The starting design is a nanobody modelled against a winged helix-turn-helix domain-containing protein from Bacteroidota. Residues are numbered sequentially along each chain, not by an antibody scheme.

Target: MELEKLKTVASTITVILEEEGIMSLDELRDMVNLPEKDVLLALDWLHGKERVELLPAENIMLVFNLLAEQHFIQNSHM

Starting design: DVQLVESGGGLVQPGGSLRLSCAASESGLSGYPRAWYRQGPGEQRELVAVIQNETNTYYADSVKGRFTISRDNAKNMVYLLMSNLRPEDTAVYYCNRDEDGPWGQGTQVTVSS

This is the structural model for those sequences.
């Protein structure tokens, strides 16, 4: 996947997560409506940048933004 | 080393309530907990609740409506209020940031008549 497409998919993901909060990977993938491979590559890229977290829960994977919801860092943000 | 100290467990009767507390020994964001897990006898550790902020939380289906996760940013504390407890909630409860960090000793919750 070329870098500009990667950045576009990642941006779509972070916007959706900012609006929805904590989502399952399946819910996110359905909402983004892009090939699973592209979504997973963008999530891996975001995870490597510490922008999202992925947590396994039973039979699902939870996904949510870190930087937008970092309460401990946000003492400097209002 | 980051130390996670869970507390508040105990023996309660079915239908009872407990509030668990979690403190991180290291100040700052990398050491704070944001999730509760539990491990029953002979079971794998499972995620119980996650808090992203006061508005965005997640609960396992087995505890939804009975448990409430919350946090106190001033004290760097995360809590789990457990209500209407059932025998199947019997487990050691752990807090953590995610699954990758070191685990504390946990706090035992036993629900038995």
């Amino acid at each position: 996947m070329e870098l500009e497409k990667l950045k576009t998919v990642a941006s779509t993901i972070t916007v959706i997560l900012e609006e929805e909060g904590i989502m399952s990977l399946d819910e996110l993938r359905d909402m983004v409506n892009l090939p699973e491979k592209d979504v997973l590559l963008a999530l891996d890229w975001l995870h490597g940048k510490e922008r999202v977290e992925l947590l396994p829960a039973e039979n699902i994977m939870l996904v949510f933004n870190l930087l937008a919801e970092q309460h401990f860092i946000q003492n400097s943000h209002m | 080393d980051v130390q996670l100290v869970e507390s508040g467990g105990g023996l309660v009767q079915p239908g009872g309530s407990l509030r668990l507390s979690c403190a991180a020994s290291e100040s700052g964001l990398s050491g704070y907990p944001r999730a509760w897990y539990r491990q029953g006898p002979g079971e794998q550790r499972e995620l119980v609740a996650v808090i992203q902020n006061e508005t965005n939380t997640y609960y396992a289906d087995s505890v939804k409506g009975r448990f409430t996760i919350s946090r106190d940013n001033a004290k760097n504390m995360v809590y789990l209020l457990m209500s209407n407890l059932r025998p199947e909630d019997t487990a050691v409860y752990y807090c953590n940031r995610d699954e990758d960090g070191p685990w504390g000793q946990g706090t035992q919750v036993t629900v038995s008549s």

The binder's CDR2 residues Val50, Gln52, Asn56 and Tyr58 cover a largely hydrophobic target patch comprising Gly21, Ile22, Leu55, Ala57, Leu62 and Phe64. In CDR1, Leu29 and Tyr32 rest on target Ile73 and Phe72, respectively, while Arg34 forms a salt bridge with target Glu53. The binder's Glu46 and Asp61 lie near the like charge of target Glu58, and its Asp98 near Glu53. All structures and binding outcomes here are computed, not measured.

## Design 1

The edit p.Thr57Ile replaces a CDR2 threonine that grazes target Ile22. With it in place, predicted binding falls. No reliable pose emerges, so contacts cannot explain the loss, and the starting design remains the running best.

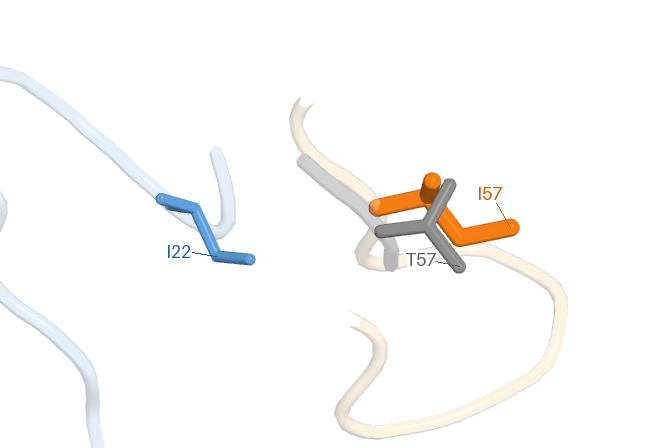
The p.Thr57Ile site beside target Ile22, with the old side chain gray, the new one orange and target residues blue. These views use one predicted model apiece and draw its polar contacts as dashes; the text follows the consensus of the predictions, so the two can differ.

## Design 2

Here p.Thr57Ile is joined by p.Tyr32Phe and p.Pro33Tyr in CDR1, where Tyr32 rests on target Phe72 and Pro33 has no lasting contact. Together they make the nanobody a better predicted binder, and all three are carried forward.

In a shifted pose, Tyr33 hydrogen-bonds to target Glu53 and lies against Phe64 and Leu66, while Phe32 and Ile57 only brush the target. Tyr33 plausibly helps by pairing a ring for hydrophobic neighbours with a hydroxyl for the carboxylate, although this design does not isolate it.

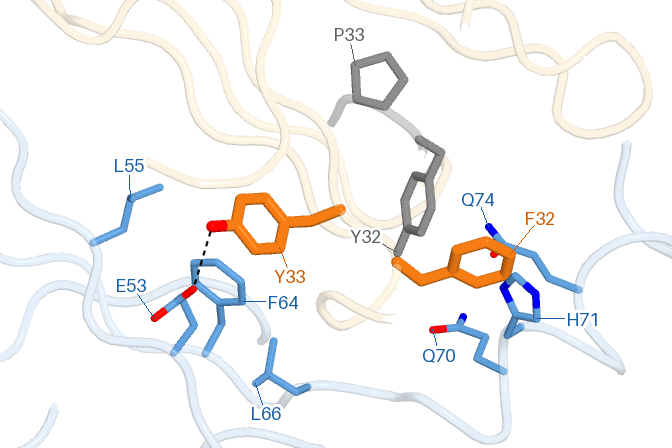
The edits p.Tyr32Phe and p.Pro33Tyr near target Glu53, Phe64 and Leu66, with the old binder laid onto the new pose.

## Design 3

The edit p.Tyr58Trp enlarges a CDR2 ring that contacts target Ile22, Ala57, Ile60 and Leu62. Predicted affinity turns out higher, and the edit is kept. The pose shifts, with Trp58 retaining all these partners except Ile60 and binder Phe32 reaching target Ile73. The broader indole probably covers the hydrophobic patch more effectively.

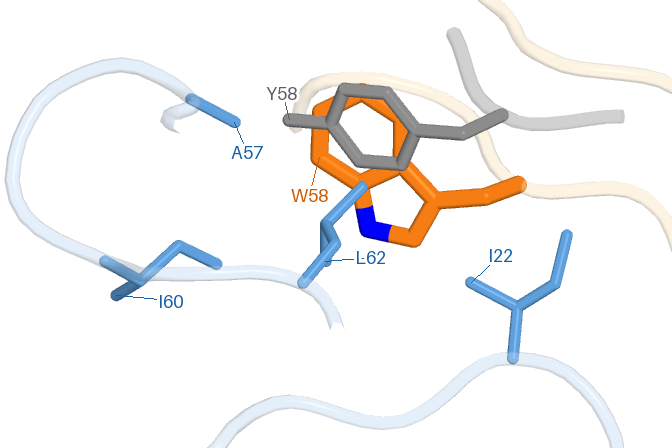
The edit p.Tyr58Trp among target Ile22, Ala57, Ile60 and Leu62.

## Design 4

The reversion p.Phe32Tyr restores a hydroxyl to a ring now lying against target Gln70, Ile73 and Gln74. It leaves predicted binding essentially as it was, and Phe32 stays. Tyr32 keeps only Gln70, suggesting that the other contacts contribute little.

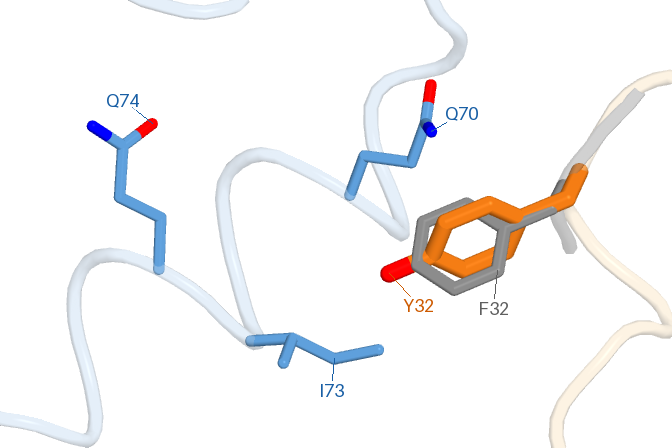
The edit p.Phe32Tyr beside target Gln70, Ile73 and Gln74.

## Design 5

This design combines p.Gly28Tyr, p.Gly31Tyr and p.Val50Met. Gly28 skims target Ile73, the Gly31 backbone hydrogen-bonds to Gln70, and Val50 sits against Ile22. With these edits, predicted binding falls sharply, and they are discarded. No dependable pose remains. Added bulk may crowd the interface or reshape CDR1, but no single edit can be blamed.

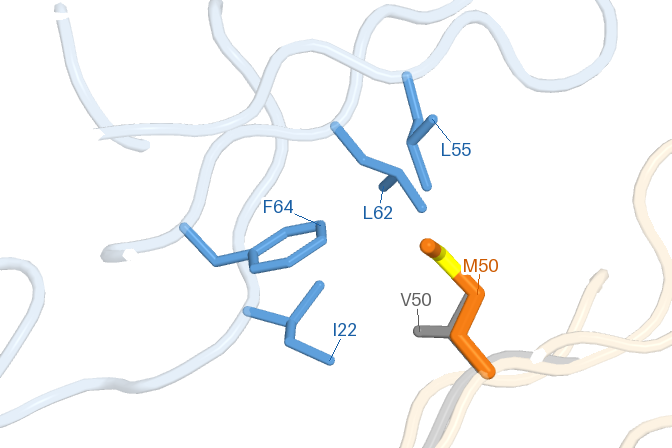
The edit p.Val50Met near target Ile22, Leu55, Leu62 and Phe64, with the variant laid onto the earlier pose.

## Design 6

The edits are p.Tyr33Phe, p.Val50Ile and p.Trp58Asn. Tyr33 bonds to target Glu53 and touches Leu55, Phe64 and Leu66; Val50 meets Ile22; Trp58 covers Ile22, Ala57 and Leu62. The set makes the binder far worse in prediction and is dropped. The complex has no credible pose, perhaps because a hydrogen-bonding group and a large hydrophobic surface disappear together.

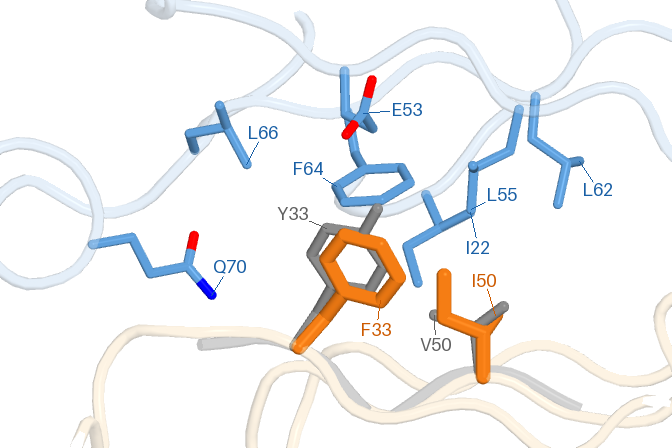
The edits p.Tyr33Phe and p.Val50Ile near target Ile22, Glu53 and Phe64, with the variant laid onto the earlier pose.

## Design 7

The edit p.Asn56Gln lengthens a CDR2 amide that only just reaches target Gly21 and Ile22. Predicted affinity is about unchanged, so the running best stands. Gln56 settles against both residues and hydrogen-bonds to the backbone of target Asn65, yet these contacts bring no evident gain.

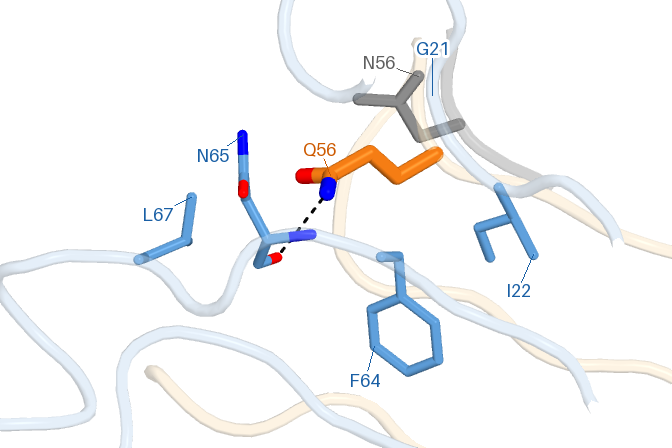
The edit p.Asn56Gln beside target Gly21, Ile22 and Asn65.

## Design 8

The edit p.Tyr33Ile replaces the side chain that engages target Glu53, Leu55, Phe64 and Leu66. Its effect is to reduce predicted binding, and Tyr33 is retained. Ile33 holds no stable contact, and the pose moves: binder Arg34 regains its salt bridge with Glu53, while Phe32 leaves target Gln70 and Ile73. Hydrophobicity alone seems insufficient without tyrosine's reach and hydroxyl.

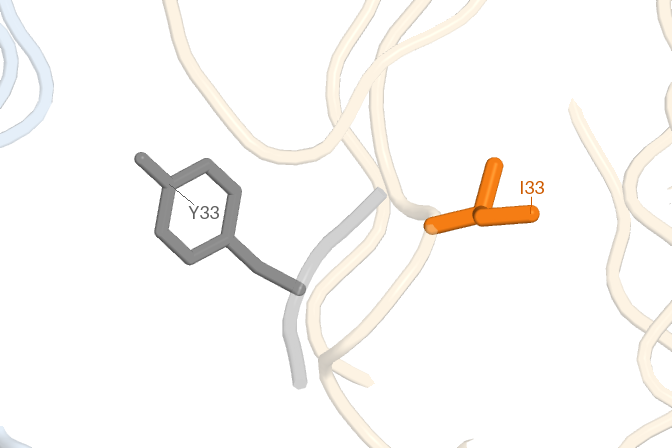
The edit p.Tyr33Ile, with the old binder laid onto the new pose and no target residue close enough to draw.

## Design 9

CDR1 receives p.Gly28Glu, p.Ser30Phe and p.Tyr33Phe. Gly28 and Ser30 graze target Ile73 and Glu69, respectively, while Tyr33 bonds to Glu53. With these in place, modelled binding falls, and none is kept.

Glu28 finds no partner, and Phe30 rests on Ile73. Phe33 still touches Glu53, Leu55 and Phe64 but loses Leu66 and the hydrogen bond. The missing hydroxyl is a plausible cause, though the other edits may contribute.

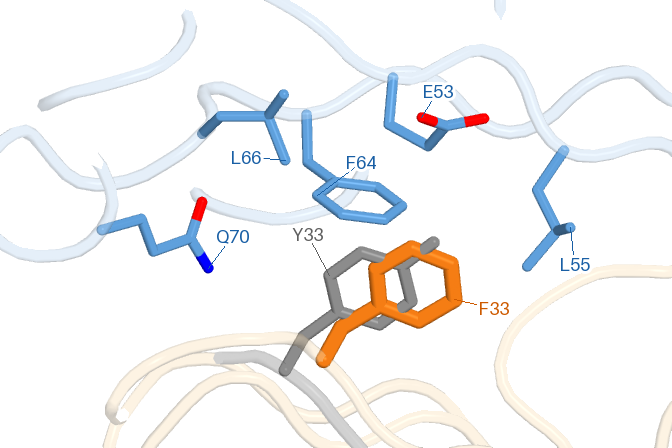
The edit p.Tyr33Phe among target Glu53, Leu55, Phe64 and Leu66.

## Design 10

This design carries p.Tyr33Ser, p.Gln52Ile and p.Asn56Val. Tyr33 spans target Glu53 and its hydrophobic neighbours, Gln52 touches Phe64 and bonds to the Asn65 backbone, and Asn56 brushes Gly21 and Ile22. The edits yield a much poorer predicted binder and are set aside. No trustworthy pose is found; serine may be too short to replace tyrosine, but its effect is not separated.

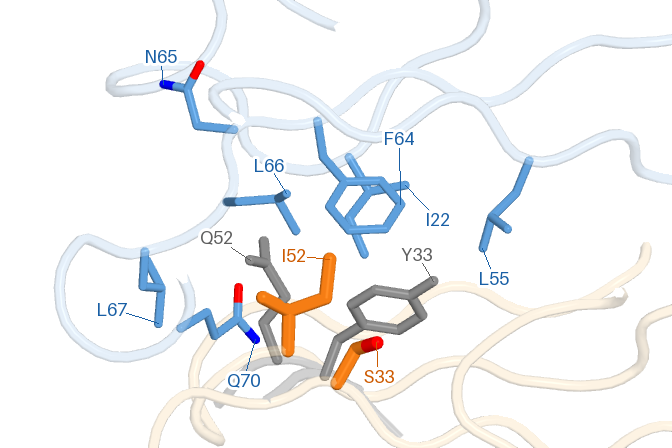
The edits p.Tyr33Ser and p.Gln52Ile near target Phe64, Asn65 and Leu66, with the variant laid onto the earlier pose.

## Design 11

The edits p.Gln52His, p.Trp58Met and p.Glu99Tyr alter residues contacting, respectively, target Phe64 and Asn65, the Ile22 patch, and Pro56. Predicted affinity turns out far lower, leaving the running best as it is. Without a settled pose, loss of the broad indole is only one possible explanation.

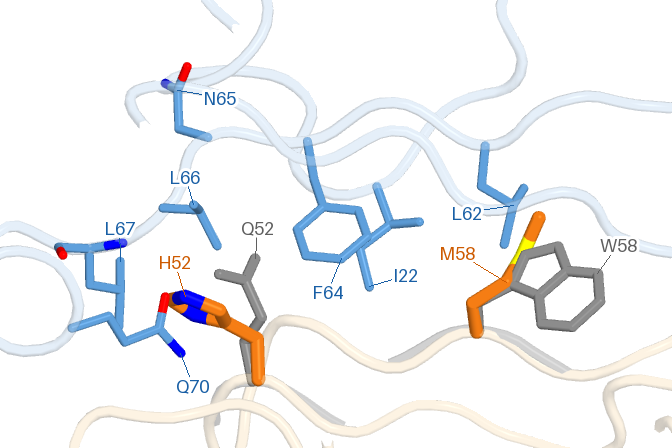
The edits p.Gln52His and p.Trp58Met near target Ile22, Leu62, Phe64 and Asn65, with the variant laid onto the earlier pose.

## Design 12

Alone, p.Trp58Ser removes the ring covering target Ile22, Ala57 and Leu62. It greatly reduces predicted binding and is not adopted. No reliable pose survives, presumably because a small polar side chain leaves the patch uncovered. The severe losses in designs 6 and 11, which also lack a ring here, fit this reading.

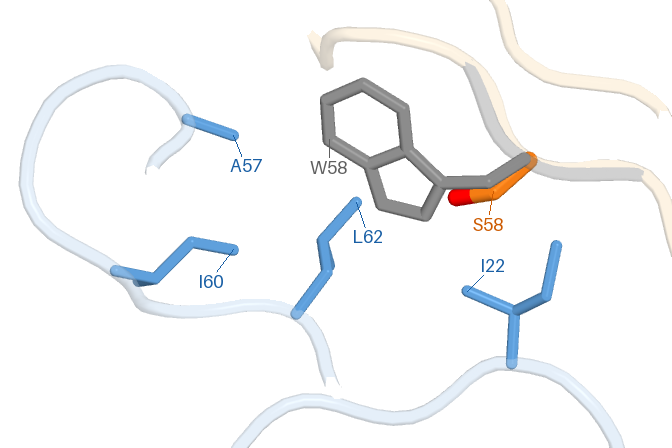
The edit p.Trp58Ser near target Ile22, Ala57 and Leu62, with the variant laid onto the earlier pose.

## Design 13

The edit p.Gln52Ile replaces the amide that touches target Phe64 and bonds to the Asn65 backbone. With it in place, predicted binding stays about level, and Gln52 remains. In a shifted pose, Ile52 meets target Ile22, Phe64 and Glu69, while binder Val50 leaves Ile22. New packing may offset the lost hydrogen bond.

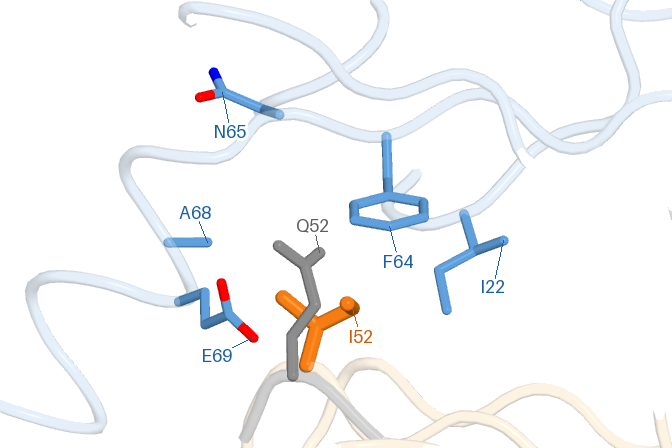
The edit p.Gln52Ile near target Ile22, Phe64 and Glu69, with the old binder laid onto the new pose.

## Design 14

Here p.Asn56Gln accompanies p.Leu29Gln and p.Asp98Asn. Asn56 skims target Gly21 and Ile22, whereas Leu29 and Asp98 have no persistent contacts. The combination makes the nanobody bind better in prediction and becomes the running best.

Gln56 lies against Gly21 and Ile22, Gln29 and Asn98 remain unengaged, and binder Phe32 loses target Ile73. Since p.Asn56Gln alone was neutral, the contacts do not explain the gain. Removing a negative charge may suit this acidic target surface, but that is not tested separately.

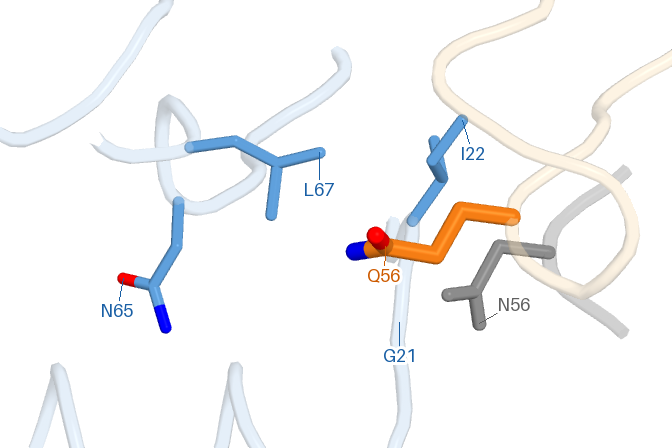
The edit p.Asn56Gln near target Gly21, Ile22, Asn65 and Leu67.

## Design 15

The edits are p.Gln29Asn, p.Gln56Asp and p.Ile57Pro. Gln29 is unengaged, Gln56 rests on target Gly21 and Ile22, and Ile57 grazes Ile22. Predicted affinity comes out lower, so none is retained. Asn29 brushes target Glu69, Asp56 scarcely reaches Ile22, and Pro57 loses contact. A short acid near target Glu20, or a proline constraining CDR2, could be responsible.

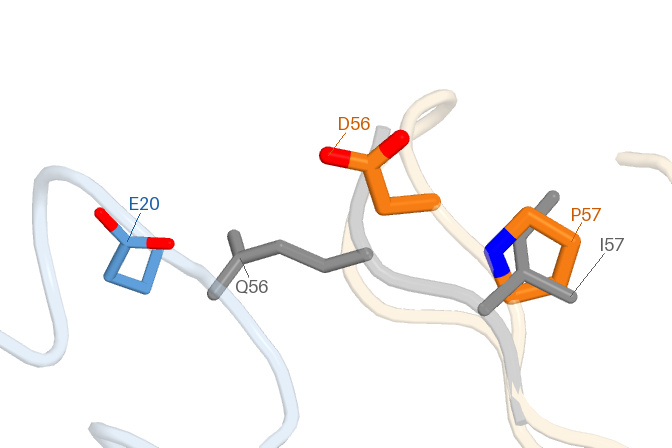
The edits p.Gln56Asp and p.Ile57Pro near target Glu20, with the old binder laid onto the new pose.

## Design 16

This design combines p.Gly28Thr, p.Gln52Arg and p.Trp58Phe. Gly28 makes no steady contact, Gln52 bonds to the backbones of target Asn65 and Leu67, and Trp58 covers Ile22, Ala57 and Leu62. Together the edits reduce predicted binding and are dropped.

The pose shifts, and Thr28 stays unengaged. Arg52 keeps the Asn65 bond and touches Phe64 but loses Leu67, while Phe58 contacts the same patch plus Ile60. Either the lost bond or the smaller ring may matter.

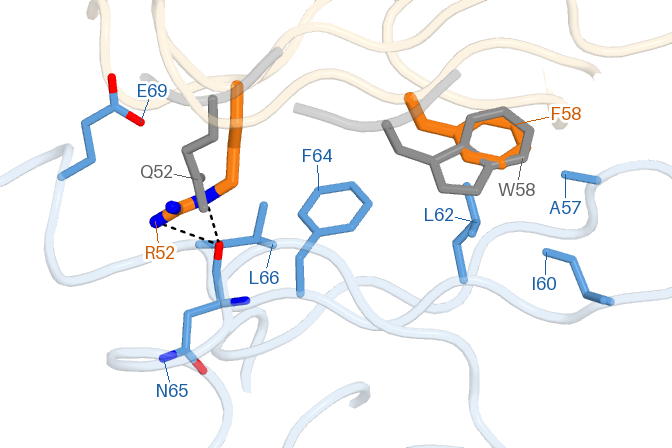
The edits p.Gln52Arg and p.Trp58Phe near target Ala57, Leu62, Phe64 and Asn65.

## Design 17

The edit p.Gly31Arg adds a long, positive side chain where glycine grazes target Leu67. With it in place, predicted binding rises, and it is carried forward. Arg31 only brushes target Leu67, Ala68 and Gln70. Attraction to nearby Glu69 is conceivable, but no salt bridge appears and the cause remains uncertain.

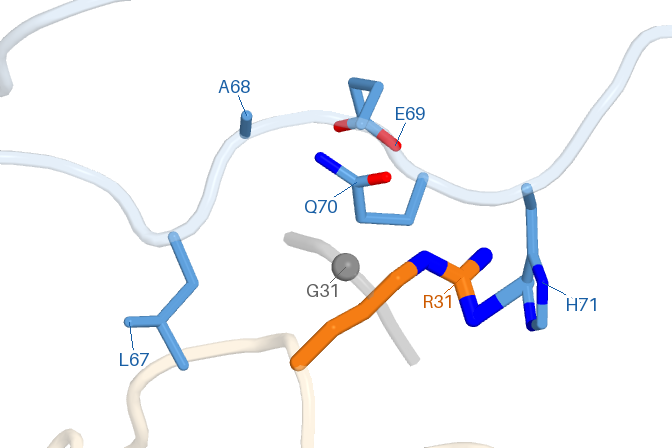
The edit p.Gly31Arg beside target Leu67, Ala68, Glu69 and Gln70.

## Design 18

The edit p.Val50Ile adds one carbon to a side chain resting on target Ile22. It makes the nanobody a weaker predicted binder, and Val50 stays. Ile50 additionally reaches target Leu55 and Phe64, but binder Gln56 loses Gly21. Extra bulk may disturb the fit of CDR2, consistent with the losses in designs 5 and 6.

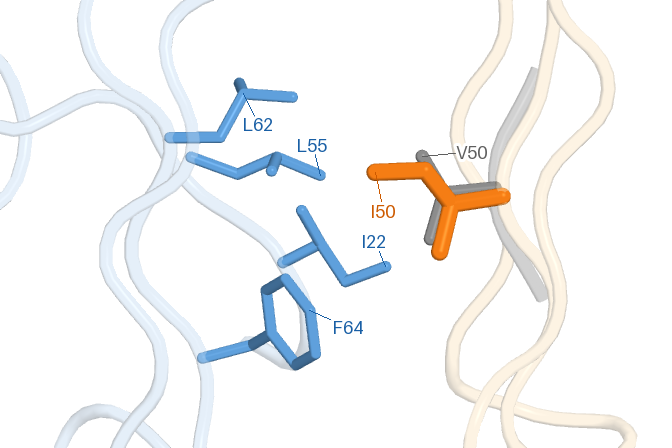
The edit p.Val50Ile among target Ile22, Leu55, Leu62 and Phe64.

## The resulting design and the target's preferences

Design 17 is the best overall, carrying p.Leu29Gln, p.Gly31Arg, p.Tyr32Phe, p.Pro33Tyr, p.Asn56Gln, p.Thr57Ile, p.Tyr58Trp and p.Asp98Asn. Its predicted binding far exceeds that of the starting design, although confidence in the interface is moderate.

Final design: DVQLVESGGGLVQPGGSLRLSCAASESGQSRFYRAWYRQGPGEQRELVAVIQNETQIWYADSVKGRFTISRDNAKNMVYLLMSNLRPEDTAVYYCNRNEDGPWGQGTQVTVSS

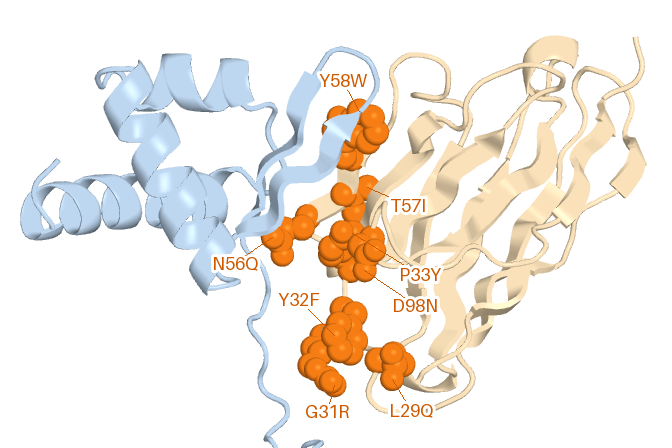
The final complex, with the target pale blue, the binder pale orange and side chains differing from the start as orange spheres.

The predictions favor two aromatic anchors on the binder: tryptophan at 58 over target Ile22, Ala57 and Leu62, and tyrosine at 33, bonding to target Glu53 while lying against Phe64 and Leu66. A compact valine at binder position 50 suits target Ile22, and framework Leu47, never varied, covers target Leu55 and Ala57. Binder glutamines at 52 and 56 hydrogen-bond to the target backbone at Asn65, with Gln52 also reaching Leu67, though isoleucine at 52 and asparagine at 56 each fare about as well when compared singly. Arginine is favored over glycine at 31, while 32 accepts phenylalanine or tyrosine.

The predictions argue against losing the ring at 58, replacing tyrosine at 33 or enlarging the side chain at 50. More tentatively, since the evidence comes from combined edits, they also disfavor adding acidic residues to the binder near this glutamate-bearing surface.